# Reading a nanobody interface, residue by residue

The starting design was a 121-residue nanobody set against a largely helical surface of its target, a putative pterin-4-alpha-carbinolamine dehydratase from Paracidovorax citrulli. None of these binders was made or tested, so every structure and binding effect is a prediction.

Target: MTSSSMLTKKDWSAHARRALSPTEIVTRLADLQGWALSGDGAAVAIEKTYRFANYYETISFVNAVAFIANAQDHHPDLSVHYDRCVVRLNTHDVKGISTTDLECAARFDALLAASE

Starting design: DVQLVESGGGLVQAGGSLRLSCAASGFTFSTNTMYWGRQAPGKGREWVSDIDPSGGLTYYASSVKGRFTISRDNAKNTLYLQMNNLKPEDTALYYCVKLVLGSGGILSFVWGQGTQVTVSS

Numbering runs sequentially along each chain and follows no antibody scheme. The binder's CDR3 loop supplied a row of hydrophobic side chains. Leu99 rested on target Leu111 and Ala114, Leu101 on target Leu112, Ile106 on target Tyr56 and Glu57, and Phe109 on target Ala64 and Phe67. Binder Leu107 lay against target Ser60 and Phe61, with its backbone hydrogen bonded to that serine.

In CDR2, Asp50 formed a salt bridge with target Arg107, while Tyr59 leaned on the same arginine and hydrogen bonded to target Glu103. Asn32 in CDR1 hydrogen bonded to target Ser115. From the framework, Trp47 met target Phe67 and Ala71, and Tyr60 met target Thr8.

Each trial was compared with the working design, meaning the best so far, and only improvements were carried forward.

## The hydrophobic side chains of CDR3

Consider L101D, which was predicted to worsen binding. Leucine had rested on target Leu112, and the variant had no reliable pose. A short, charged aspartate was probably a poor partner for that leucine, and target Glu116 nearby may have repelled it.

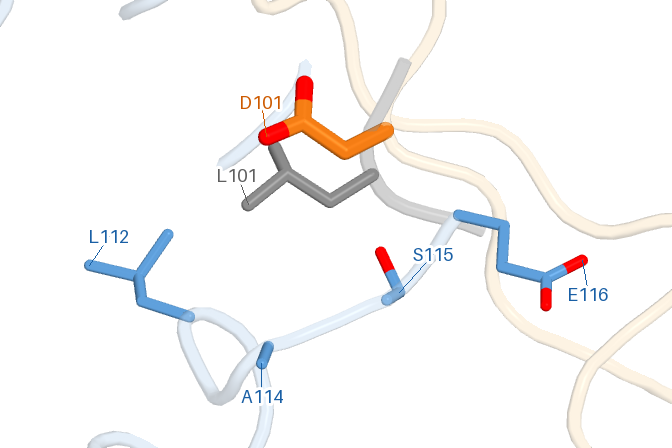
L101D near target Leu112, Ser115 and Glu116, with the old side chain in gray, the new one in orange and target residues in blue. Dashes in these pictures mark polar contacts in a single prediction; a bond that most other predictions lack is treated as absent in the text.

As for I106E, the binder ended up with weaker predicted binding. Isoleucine had covered target Tyr56 and Glu57. The new contacts were uncertain, but swapping that nonpolar cover for an acid beside another acid was a likely cost.

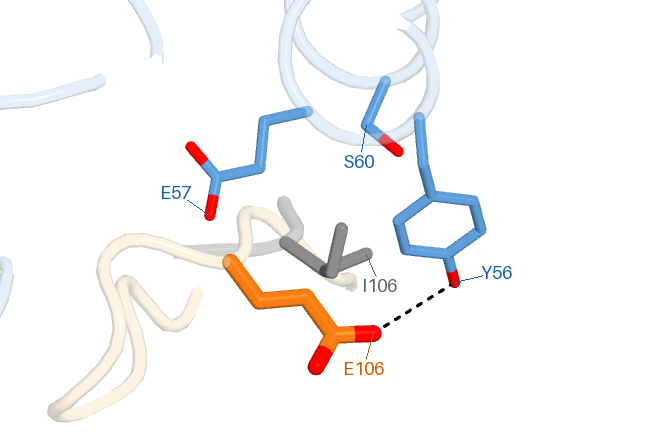
I106E beside target Tyr56, Glu57 and Ser60.

## Across the three binding loops

In terms of predicted binding, Y35L in CDR1 was a step backward. The tyrosine had only grazed target Ile68 and Leu111, yet the leucine variant could not be placed with confidence. Such light contacts did not explain the loss.

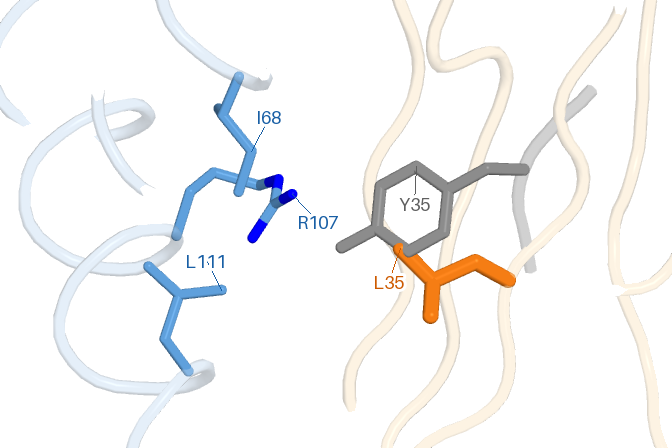
Y35L with target Ile68, Arg107 and Leu111.

When Y35Q and the CDR2 mutation L57Y were modeled together, the complex was destabilized and had no clear pose. Binder Leu57 had made no consistent target contact. The effects could not be separated, though another loss without Tyr35 hinted that its ring helped shape the binding face.

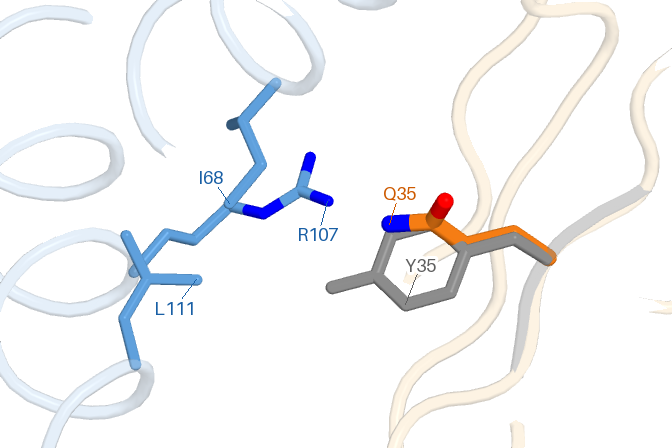
Y35Q, overlaid on the earlier design's pose, near target Ile68, Arg107 and Leu111.

Once G105E was introduced into CDR3, the nanobody became a weaker binder in the model. Glycine had brushed target Glu57 and Ser60. With no dependable pose to inspect, repulsion from Glu57 remained a plausible guess.

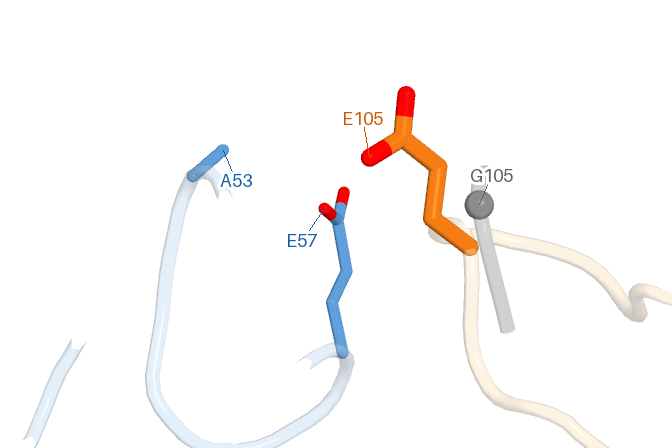
G105E, overlaid on the earlier design's pose, near target Ala53 and Glu57.

Consider N32L in CDR1, which lowered predicted binding and left the pose unresolved. Asparagine had hydrogen bonded to target Ser115. A leucine side chain cannot do that, which may account for the loss.

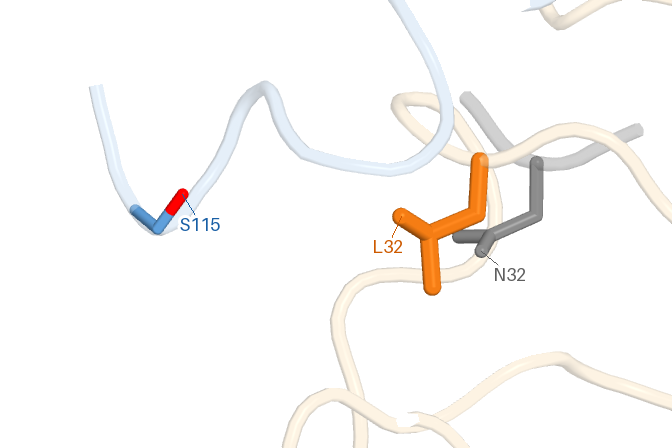
N32L next to target Ser115.

As for the CDR3 pair G104V and I106N, the binder was expected to bind worse, and its placement was uncertain. Gly104 had skimmed target Glu57, while Ile106 had covered that residue and target Tyr56. Valine may have strained the loop, or polar asparagine may have packed poorly.

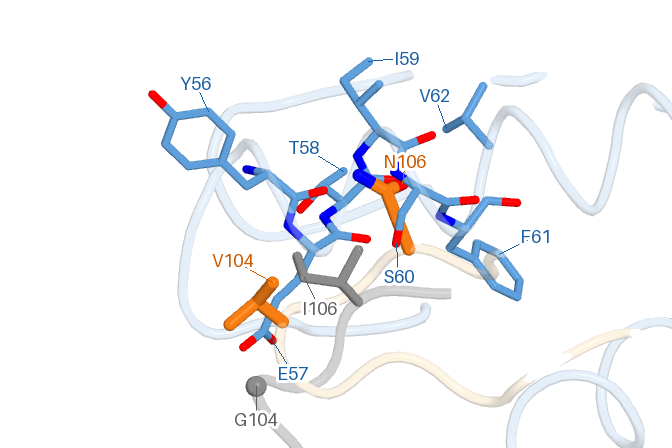
G104V and I106N, overlaid on the earlier design's pose, along the target stretch from Tyr56 to Val62.

For computed binding, Y59E in CDR2 with L101Y in CDR3 was a step down, and no convincing pose emerged. Binder Tyr59 had engaged target Glu103 and Arg107, and Leu101 had touched target Leu112. An acid facing Glu103 or a bulky ring beside Leu112 could each have been responsible.

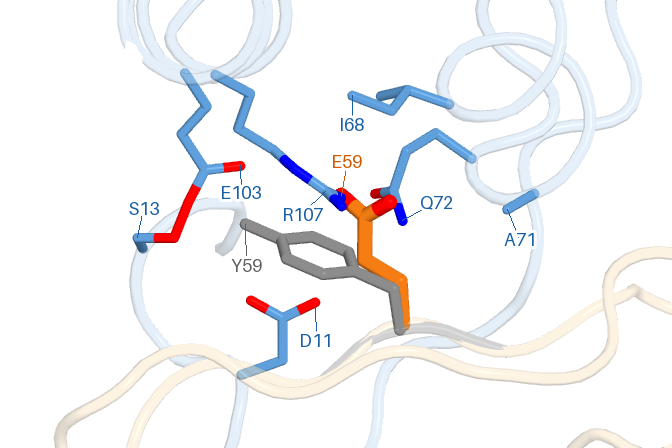
Y59E, overlaid on the earlier design's pose, near target Gln72, Glu103 and Arg107.

## CDR3 at the target's C-terminal end

When L101V was modeled, the complex was about as stable as before. The smaller side chain touched target Ser115 in place of Leu112, apparently an even trade.

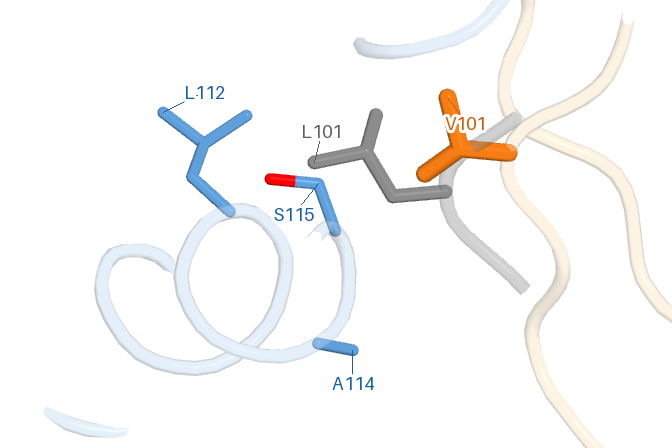
L101V among target Leu112, Ala114 and Ser115.

Once L101I was introduced, predicted binding became neither tighter nor weaker. The pose shifted, and isoleucine reached both Leu112 and Ser115 on the target. The position seemed tolerant of different aliphatic shapes, and the working design kept its leucine.

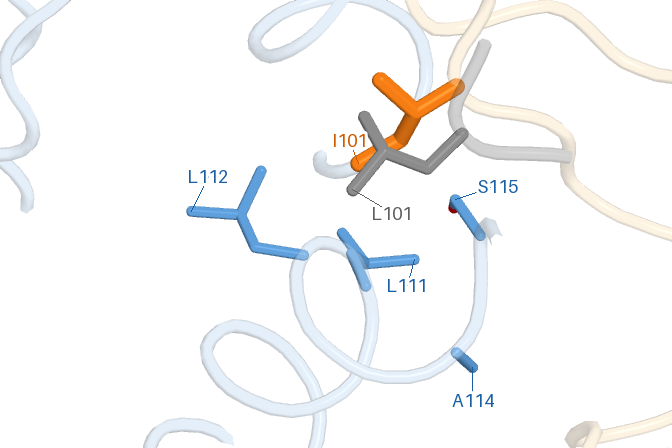
L101I among target Leu111, Leu112, Ala114 and Ser115.

Consider L99Y, which weakened binding in the model. Leucine had nestled against target Leu111 and Ala114. The variant had no trustworthy pose, perhaps because a rigid aromatic ring was too large for that space.

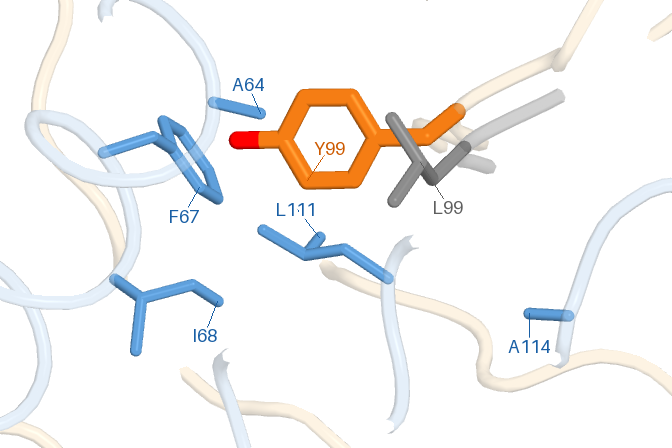
L99Y with target Phe67, Ile68, Leu111 and Ala114.

## Along the target's helices

As for G105R in CDR3, the binder ended up with better predicted binding, and this became the working design. The pose shifted, and arginine added faint contacts with target Arg51 and Leu112 to glycine's equally faint ones with Glu57 and Ser60. Attraction to target Glu57 would fit the opposite result for G105E, although no salt bridge appeared.

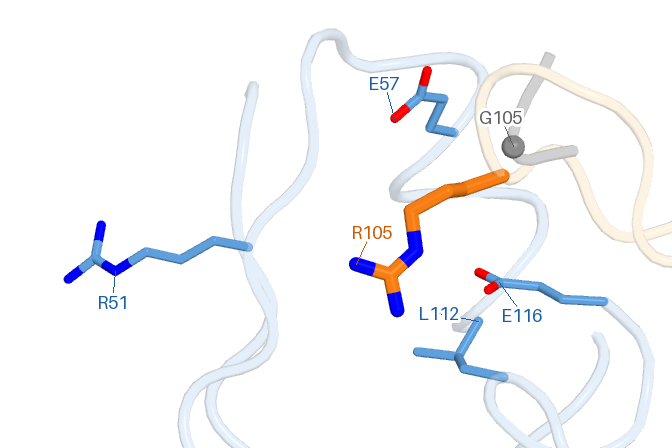
G105R with target Arg51, Glu57, Leu112 and Glu116.

In terms of modeled binding, F109L in CDR3 fell behind the new working design and left the pose in doubt. Phenylalanine had lain against target Ala64 and Phe67. Leucine is also hydrophobic, so the ring's reach and flat face probably mattered.

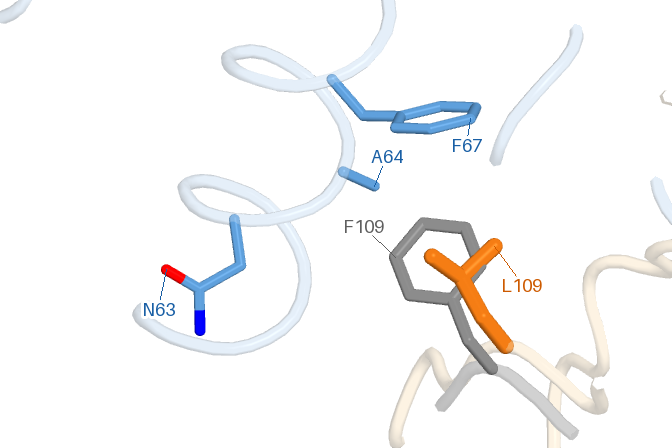
F109L against target Asn63, Ala64 and Phe67.

When D50Y in CDR2 and L107I in CDR3 were modeled together, the complex was destabilized. Tyr50 gave up the salt bridge to target Arg107, instead touching target Ala71, Gln72 and Arg107 and hydrogen bonding to the latter two. Ile107 kept leucine's contacts with target Ser60, Phe61, Leu111 and Leu112, and added Ala64.

However, the pose shifted, so that binder Tyr59 left target Arg107 and binder Phe109 left target Ala64. The new contacts apparently did not repay the lost ones, though neither mutation could be blamed alone.

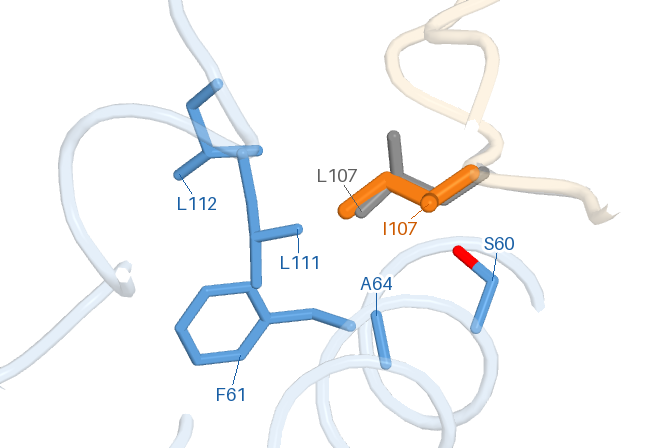
L107I among target Ser60, Phe61, Ala64, Leu111 and Leu112.

## The middle of CDR3

Once L101R was introduced, the nanobody became a tighter binder in the model, and the mutation joined G105R in the working design. Where leucine had rested on target Leu112, arginine hydrogen bonded to the backbone of target Ala110 and Leu111 and lay against Ser115. The C-terminal end of a helix exposes carbonyl oxygens, which may explain why arginine helped where aspartate had hurt. Binder Arg105 also gained a hydrogen bond to the backbone of target Arg51, contact with target Phe52, and a bond from its own backbone to target Glu57.

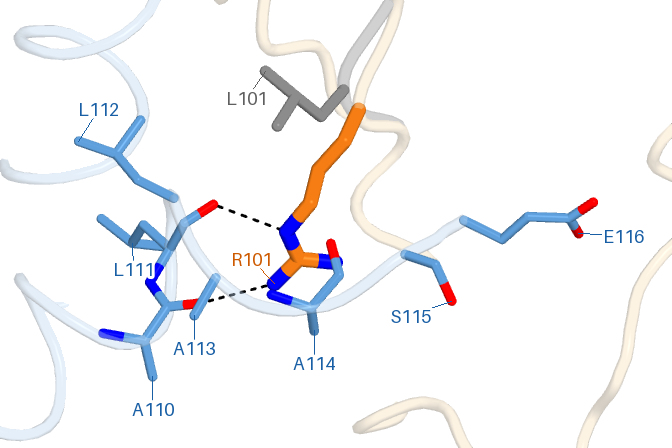
L101R beside the target stretch from Ala110 to Glu116.

Consider Y59F in CDR2 with L107D in CDR3, which made predicted binding far worse and gave no credible pose. Tyr59 had leaned on target Arg107, while Leu107 had sat against target Ser60, Phe61 and Leu112. Phenylalanine preserves the ring, so a charge in leucine's largely nonpolar site was the likelier cause, though it was not tried alone.

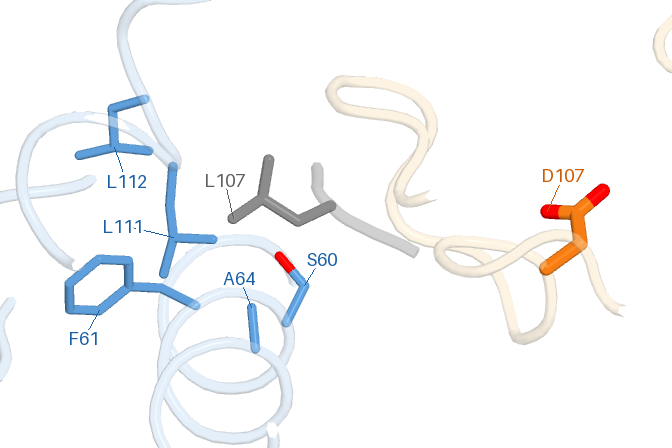
L107D, overlaid on the earlier design's pose, near target Ser60, Phe61, Leu111 and Leu112.

As for G104S with R105G, the binder ended up with far better predicted binding, and both were kept. Ser104 only brushed target Glu57, as glycine had. Restoring Gly105 gave up arginine's hydrogen bonds and packing, leaving light contact with target Glu57 and Ser60.

The pose shifted, and binder Asn32 and Lys98 gained hydrogen bonds to target Ser115, with the lysine also reaching its backbone. Meanwhile, Arg101 lost its bond to target Leu111, Ile106 came off target Glu57, and Leu107 came off target Leu112. The mutated residues' own contacts did not explain the gain. Together they may have reshaped the loop and seated the binder better around Ser115.

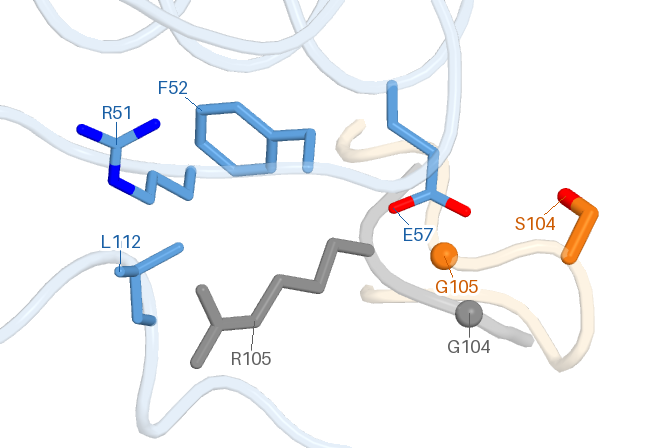
G104S and R105G with target Arg51, Phe52, Glu57 and Leu112.

## The whole interface

The best design overall differed from the start by L101R and G104S. It was predicted to bind far better, with moderate confidence in the modeled interface.

Final design: DVQLVESGGGLVQAGGSLRLSCAASGFTFSTNTMYWGRQAPGKGREWVSDIDPSGGLTYYASSVKGRFTISRDNAKNTLYLQMNNLKPEDTALYYCVKLVRGSSGILSFVWGQGTQVTVSS

Its Arg101 hydrogen bonded to the backbone of target Leu112, rested on target Ala114, and paired backbone to backbone with target Ser115. Binder Val100 touched target Glu116, while binder Tyr35, Trp47, Phe109 and Trp111 gathered around target Phe67.

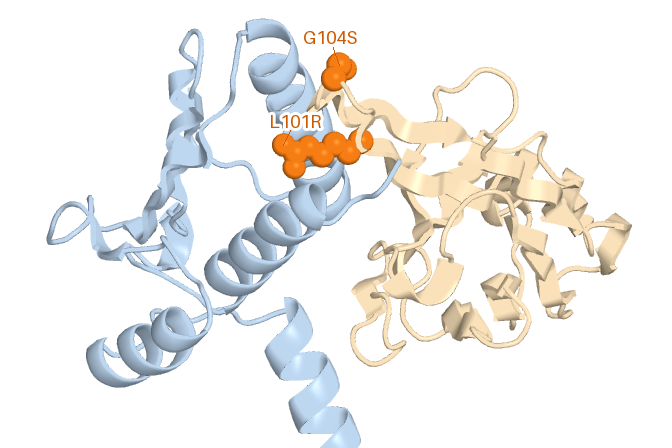
The final complex, with the target in pale blue, the binder in pale orange and the side chains from L101R and G104S as orange spheres.

## What this target wants from a binder

The predictions favored a hydrophobic center, with aromatic rings at binder positions 35 and 109 near target Phe67 and aliphatic side chains at 99, 106 and 107 against the helices. Around it, they favored polar partners: Asn32 and Lys98 for target Ser115, Arg101 for the exposed backbone at the helix end, and Asp50 with Tyr59 for target Arg107. Positions 50, 59 and 107 changed only in paired mutations, and Lys98 was never varied, so those preferences are less certain.

At binder positions 104 and 105, context seemed to matter. Arginine at 105 helped on its own, but with Arg101 present, the small Ser104 and Gly105 pair was predicted to do far better.

The predictions disfavored acids at binder positions 101, 105, 106 and probably 107, a bulky ring at 99, and leucine in place of Asn32, Tyr35 or Phe109.